The target is a UspA domain-containing protein from Olavius sp. associated proteobacterium Delta 1.

Target sequence: MFNRILVALKFGPASLHALKKALELARVSDADLHIFHAQDYTFQETDENDPEFVEIKKKTEIYYADEIEPLLGSLANVTFKSQPADPALHICKLAHMLPADLIVLGCHQLAEKISMGRLDYVGVTILEKAPCPVMLVPFNDR

Starting nanobody (VHH), numbered sequentially along the chain: EVQLVESGGGVVQPGGSLRLSCVASRIHYNLDMMAWYRQTPGNQRDWLATIISGDIAIYADSVKGRFTVSRDNAKNTVYLQMNSLRPEDTALYYCRDSRKNYWGQGTLVTVSS

Predicted structure:
Amino acid sequence: MFNRILVALKFGPASLHALKKALELARVSDADLHIFHAQDYTFQETDENDPEFVEIKKKTEIYYADEIEPLLGSLANVTFKSQPADPALHICKLAHMLPADLIVLGCHQLAEKISMGRLDYVGVTILEKAPCPVMLVPFNDR
Amino acid sequence: EVQLVESGGGVVQPGGSLRLSCVASRIHYNLDMMAWYRQTPGNQRDWLATIISGDIAIYADSVKGRFTVSRDNAKNTVYLQMNSLRPEDTALYYCRDSRKNYWGQGTLVTVSS
């Protein structure tokens, strides 16, 4: 069904919920799962020893170990990559280069501003530029 | 243009606490990647803490466990709660929008007997 699934990951429960759905698909399809987390692009030119950037990398590693790795189970072909990037452009670039046959991303709705399940700007850009199908996984605000 | 205004600085005894505020002048300001720095005379600004997204934050080793960042989106405000203050925490404290490289004017914190 799918061979290479790409997950766009943010910190938070909506994105973890989307990752869980992608894992279900990867298991039944025996697919490779690629997880990408875009760090803030302002770190692109930052010294690798800059204390703030060091702490960003540590926090990302801890988040992976605590929140993501336990979900993976025995799935053999999982990659996780985190780097400074524009999230929408880099996800679409990765999807082209792998190539990915599915992009998975979460949809998180803030109740106060808009009652409908509206995508943020990053999500809209991915839908417009993706070279493959995109699956949106909605999350109830929790 | 957006202005960042720090407040809450003052004089406190060692072991004391202070809460600094940083208010952005534009409503609905995106507070992700708001950071706190401090500077002593003759030195570069030192990074202390950053709110990455939501309520997730990172801290420099020198302040872990003593300082906590938080935010109130309705007030366009980021806070720095400083506990167990030491004389070496005496500095001019700045907030920064790291994404646009905007800095506040700073608020002075003095920790002395």
């Amino acid at each position: 069904m799918f061979n290479r699934i790409l997950v766009a990951l943010k910190f938070g429960p909506a994105s973890l919920h989307a990752l869980k759905k992608a894992l279900e698909l990867a298991r039944v399809s025996d697919a490779d799962l690629h997880i990408f987390h875009a760090q803030d692009y302002t770190f692109q030119e930052t010294d690798e020893n800059d204390p703030e950037f060091v702490e960003i990398k540590k926090k990302t590693e801890i988040y992976y170990a605590d929140e993501i790795e336990p979900l993976l189970g025995s799935l053999a072909n999982v990659t996780f990559k985190s780097q400074p990037a524009d999230p929408a452009l880099h996800i679409c670039k990765l999807a082209h280069m792998l190539p990915a046959d599915l992009i998975v991303l979460g949809c998180h709705q803030l109740a106060e501003k808009i009652s409908m399940g509206r995508l943020d700007y990053v999500g809209v850009t991915i839908l417009e530029k993706a070279p493959c199908p995109v699956m949106l996984v909605p999350f109830n605000d929790r | 243009e957006v202005q960042l205004v720090e407040s809450g600085g003052g004089v406190v005894q060692p072991g004391g606490s202070l809460r600094l505020s940083c208010v952005a002048s534009r409503i609905h300001y995106n507070l992700d990647m708001m950071a706190w720095y401090r500077q002593t005379p003759g030195n570069q600004r030192d990074w202390l803490a950053t709110i990455i997204s939501g309520d997730i934050a990172i801290y420099a080793d020198s302040v872990k466990g003593r300082f906590t960042v938080s935010r109130d989106n309705a007030k366009n405000t980021v806070y720095l709660q400083m506990n167990s203050l030491r004389p070496e925490d005496t500095a001019l404290y700045y907030c920064r929008d790291s994404r646009k490289n905007y800095w506040g004017q700073g608020t002075l914190v003095t920790v002395s007997s």

Nothing here is measured in a laboratory; all structures and effects on binding are model predictions.

## I56T and R99F

What happens when the binder takes I56T and R99F together? Its I56, in CDR2, rests against target F11 and K59, while R99, in CDR3, grazes target D40 and T42.

The modelled interface deteriorates sharply, so the starting design remains the incumbent, the best so far. No reliable pose emerges, and the blame cannot be divided between the replacements.

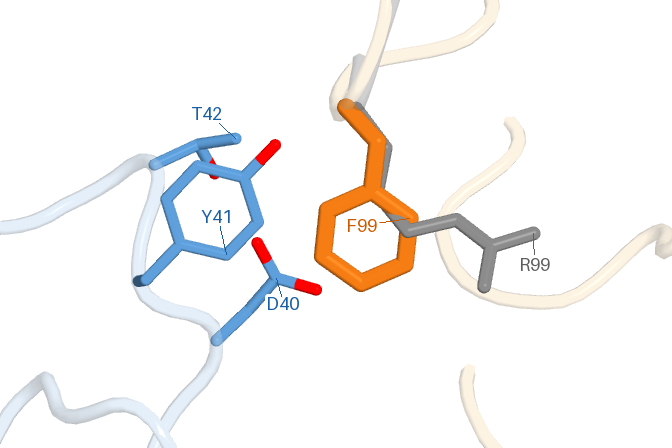
R99F overlaid on the earlier pose, with the old side chain gray, the new one orange and target D40, Y41 and T42 blue. Only one of the repeated predictions is pictured each time, with dashes for its possible hydrogen bonds; the description keeps to bonds found in a majority of the models.

## R99Q

How does R99Q fare, removing the binder's positive charge at the edge of target D40 and T42?

It is predicted to be harmless, and the incumbent stays. Glutamine still brushes D40, suggesting that arginine's charge contributes little here.

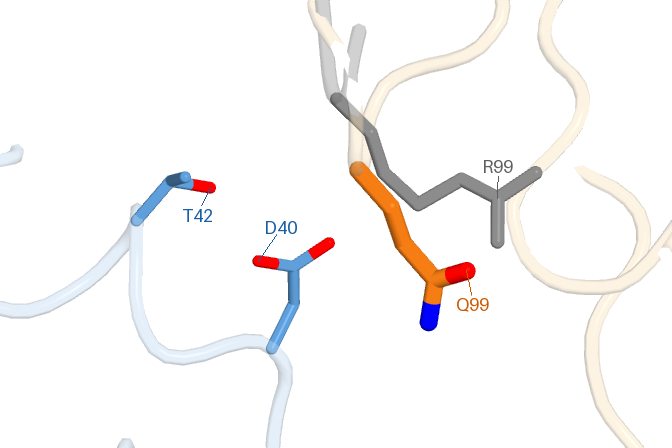
R99Q beside target D40 and T42.

## A57I

What does A57I do to a CDR2 position where alanine only just reaches target K59?

It is expected to reduce affinity and is dropped. Isoleucine makes the same marginal contact, and binder Y37 gains a hydrogen bond to target E52. These contacts do not explain the decline.

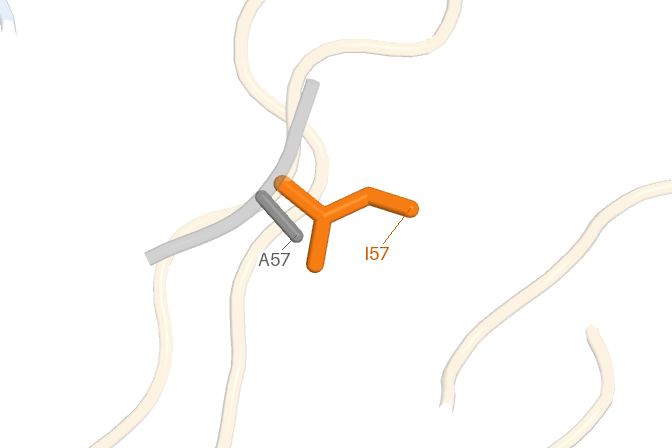
A57I, with no target residue near enough to be drawn.

## I58E

What if I58E puts an acid in CDR2, where isoleucine lies against target E55, I56 and K59?

The replacement is predicted to be very harmful and is discarded. The model cannot place the binder with confidence. Plausibly, a carboxylate is poorly suited to sitting against the target's nonpolar I56 and acidic E55, even with K59 nearby.

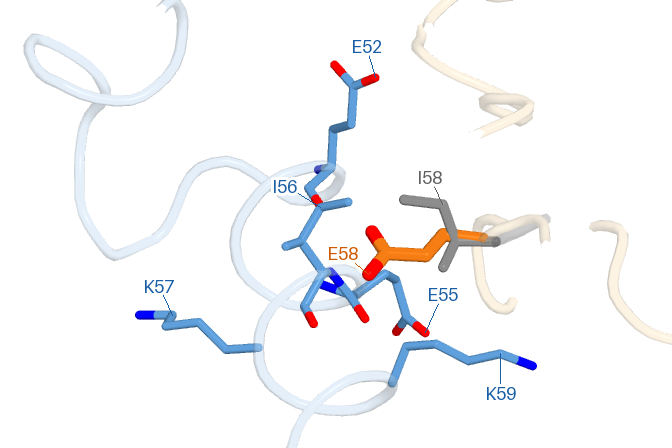
I58E overlaid on the earlier pose, among target E52, E55, I56, K57 and K59.

## R99I

How does the design respond to R99I, a branched hydrocarbon where the binder's arginine skims target D40 and T42?

The modelled interface deteriorates, and R99 stays. Isoleucine skims the same pair, but the pose shifts: binder D32 forms a salt bridge with target K10, and binder Y37 and W47 hydrogen-bond to target E52. The cause is unclear, but extra polar contacts evidently do not guarantee a better design.

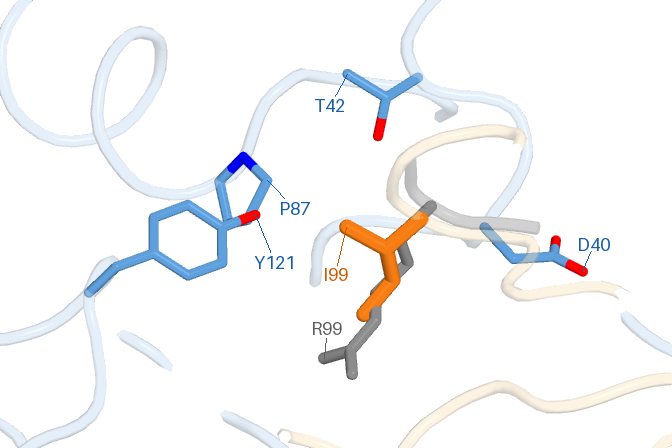
R99I with target D40, T42, P87 and Y121, the old binder overlaid on the new pose.

## I56L and S98G

What comes of pairing I56L with S98G? Binder I56 sits against target F11 and K59, and S98, in CDR3, lightly touches target T42 and E52.

Expected affinity is about unchanged, and neither replacement is adopted. Leucine keeps both contacts and adds target Y63, while glycine only grazes T42. Leucine probably preserves the nonpolar surface that suits aromatic rings and the hydrocarbon stem of lysine.

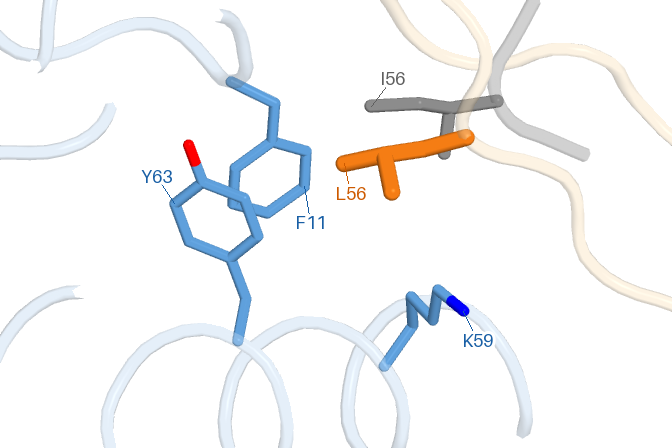
I56L with target F11, K59 and Y63.

## M33A and R99Q

What if M33A accompanies R99Q? Binder M33, in CDR1, presses against target D40 and F43, whereas R99 merely brushes target D40 and T42.

The pair is predicted to be harmful and is set aside. Alanine has no stable target contact, and the backbone of Q99 hydrogen-bonds to target Y41. Binder D32, Y37 and S53 gain contacts with target K10, E52 and F11 respectively, while target E55 loses both its salt bridge to binder K64 and its like-charge neighbor, binder D61. Since R99Q alone is neutral, lost methionine packing is the likely cause.

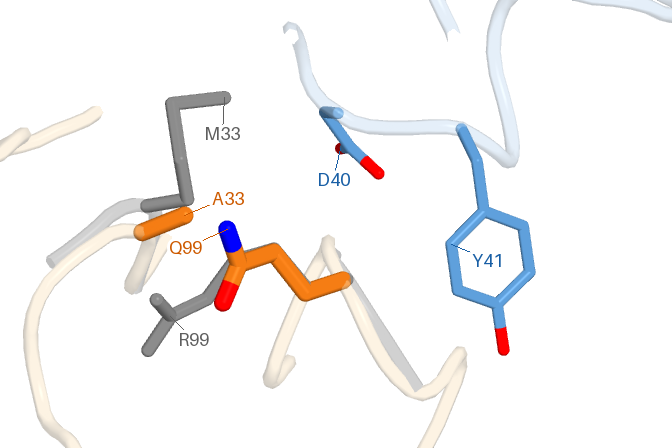
R99Q and M33A with target D40 and Y41, the old binder overlaid on the new pose.

## S53R and Y59R

How do two arginines in CDR2, S53R and Y59R, affect the design? The serine makes glancing contact with target F11, and the tyrosine with target E55.

They are expected to reduce affinity greatly, leaving the incumbent in place. There is no dependable pose to inspect. Arginine at 53 might crowd F11 or repel target K10, but either replacement could be responsible.

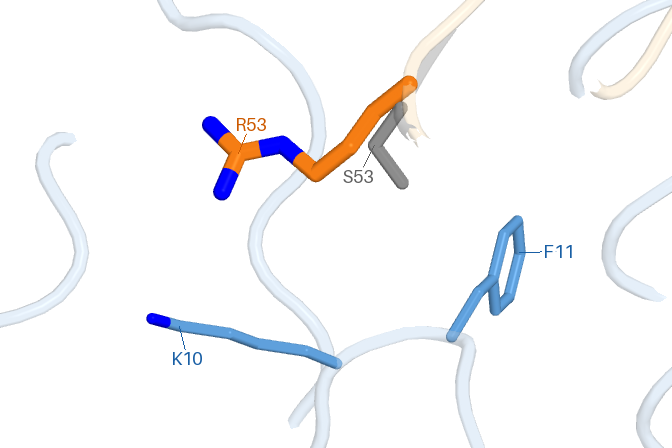
S53R near target K10 and F11.

## T50V and R99Y

What follows from T50V with R99Y? Binder T50, in CDR2, hydrogen-bonds to target E52, and R99 lies at the fringe of target D40 and T42.

This design is predicted to be very harmful and goes no further. Its pose is uncertain. Valine resembles threonine in shape but lacks the hydroxyl, so it may deprive E52 of a partner. However, both designs with an aromatic ring at 99 fare badly, and neither isolates a cause.

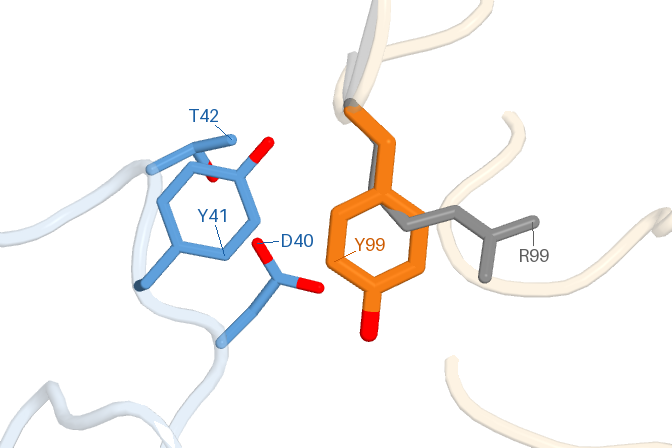
R99Y overlaid on the earlier pose, beside target D40, Y41 and T42.

## M33W and R99Q

What if M33W accompanies R99Q? A broad ring system replaces the binder methionine lying against target D40 and F43, and glutamine replaces the arginine grazing target D40 and T42.

The modelled interface improves, and this design becomes the incumbent with both replacements. W33 spreads across target Q39, D40, F43 and I56, while Q99 keeps arginine's faint contacts. Given that R99Q alone changes little, the gain probably comes from tryptophan covering more of this partly nonpolar patch. Binder D32 also gains a salt bridge with target K10, though that appears in poorer designs too.

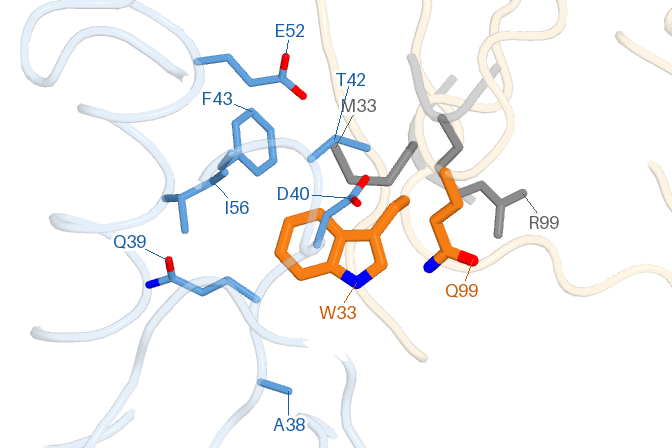
M33W and R99Q with target A38, Q39, D40, T42, F43, E52 and I56.

## S53L and S98T

How does the new incumbent respond to S53L and S98T? Its S53 now hydrogen-bonds to the backbone of target F11, and its S98 to target D40.

Expected affinity falls steeply, so both serines stay. The model finds no convincing placement. Leucine's side chain cannot hydrogen-bond, and threonine's extra methyl might misalign its hydroxyl; either could matter.

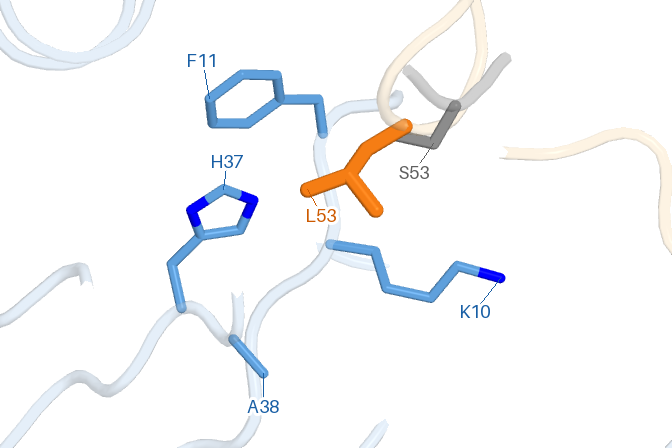
S53L overlaid on the earlier pose, with target K10, F11, H37 and A38.

## I52Y

What does I52Y do in CDR2, where the binder's isoleucine leans on target F11?

The modelled interface deteriorates severely, and the replacement is rejected. Without a trustworthy pose the reason is tentative, but tyrosine may be too long and rigid for the space beside F11.

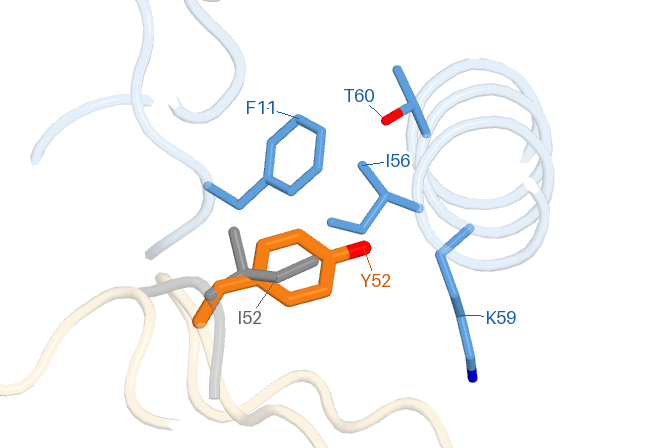
I52Y among target F11, I56, K59 and T60.

## Y59H

And Y59H, which puts a smaller ring at a CDR2 position hardly in contact with target E55?

It is predicted to be harmless, though it does not displace the incumbent. Histidine touches E55 just as lightly, suggesting that neither ring contributes much directly.

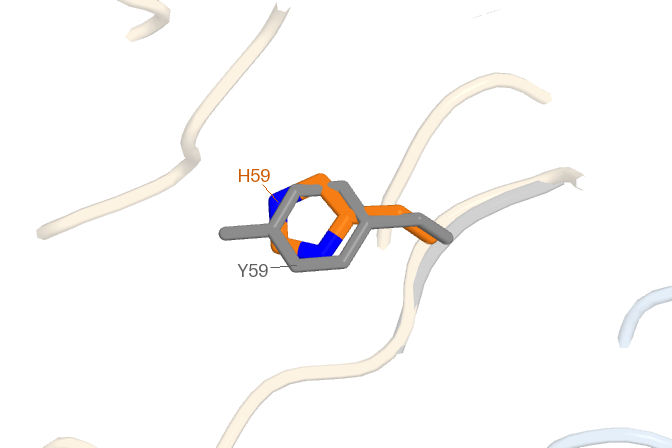
Y59H, with no target residue close enough to show.

## I52L and S53N

What happens with the neighboring replacements I52L and S53N? Binder I52 rests on target F11, and S53 hydrogen-bonds to that residue's backbone.

Together they are expected to reduce affinity, and neither is kept. Both interactions survive, and asparagine adds contact with target K10, so the contacts offer no clear explanation. A subtly poorer fit at either position is possible.

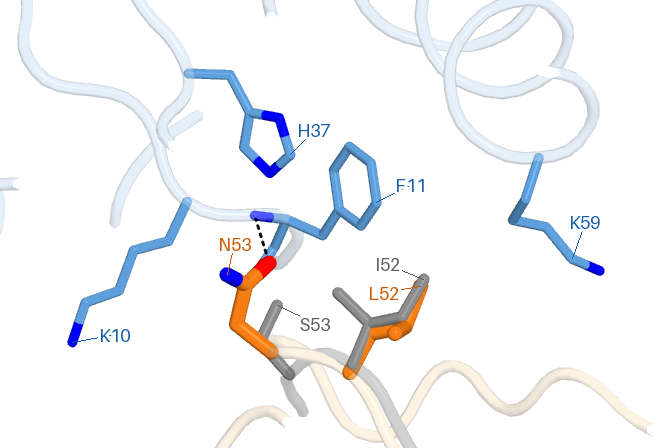
S53N and I52L with target K10, F11, H37 and K59.

## I56F and I58G

What if I56F enlarges one CDR2 side chain while I58G removes another? Binder I56 meets target F11 and K59, and binder I58 covers target E55, I56 and K59.

The combination is predicted to be strongly harmful, and the incumbent stands. Phenylalanine keeps its predecessor's partners and adds target Y63, but glycine only skims E55 and K59. Elsewhere, binder I52 reaches target I56, and binder D61 is no longer close to target E55. Lost packing or added flexibility at 58 seems a likely cause, although phenylalanine's effect is not isolated.

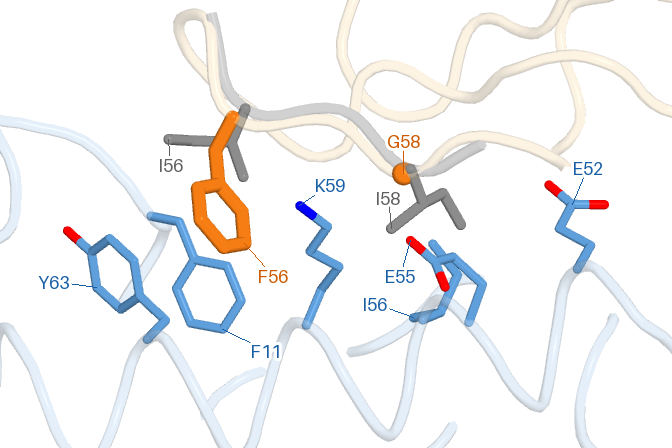
I56F and I58G with target F11, E52, E55, I56, K59 and Y63.

## I58V

How does I58V fare, trimming one carbon from the binder side chain that lies on target E55, I56 and K59?

It is expected to enhance affinity and joins the incumbent. Valine retains all three partners, while binder W33 gains contact with target H37 and binder I52 with target K59. The smaller side chain may let its neighbors settle closer while keeping nonpolar contact with the helix.

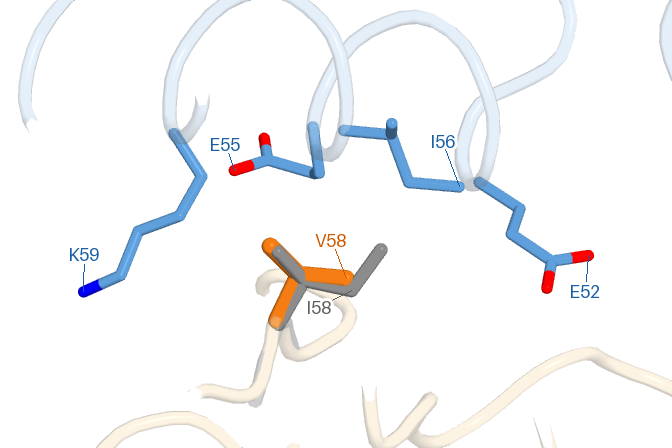
I58V against target E52, E55, I56 and K59.

## What this target wants

The best design overall carries M33W, I58V and R99Q, and its confidently modelled interface is predicted to be far better than the starting one.

Final sequence: EVQLVESGGGVVQPGGSLRLSCVASRIHYNLDWMAWYRQTPGNQRDWLATIISGDIAVYADSVKGRFTVSRDNAKNTVYLQMNSLRPEDTALYYCRDSQKNYWGQGTLVTVSS

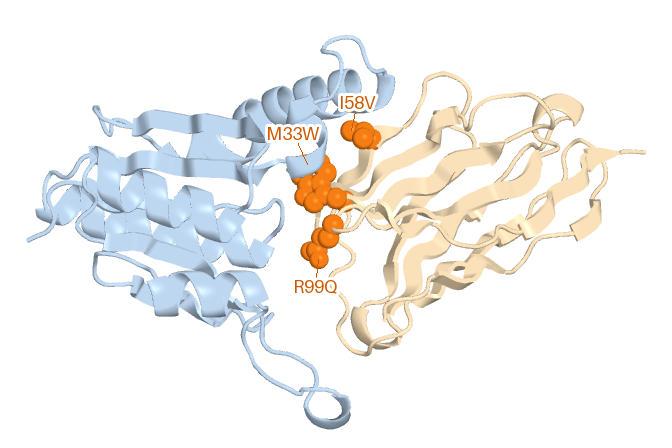
The final complex, with the target pale blue, the binder pale orange and side chains that differ from the start as orange spheres.

The predictions favor nonpolar side chains sized to each site. Binder position 33 does best with tryptophan, spanning target H37, Q39, D40, F43 and I56. Position 58 prefers compact valine against the target helix. Isoleucines at binder 52 and 56 cover target F11 and K59, with leucine apparently tolerated at 56, and framework W47 lies on target P51, E52 and E55.

Polar contacts surround this packing in the favored model. Binder Y37, T50 and R96 engage target E52, and binder serines 53 and 98 bond to the target's F11 backbone and D40 respectively. Binder D32 and K64 form salt bridges with target K10 and E55. None of these is tested alone, but every design that removes the hydroxyl at 50 or 53 fares worse.

The predictions argue against an acid at binder 58, tyrosine at 52 and isoleucine at 57 or 99. Less directly, they discourage stripping the side chain from 33 or 58, or placing an aromatic ring at 99, where flexible, polar arginine and glutamine serve about equally well.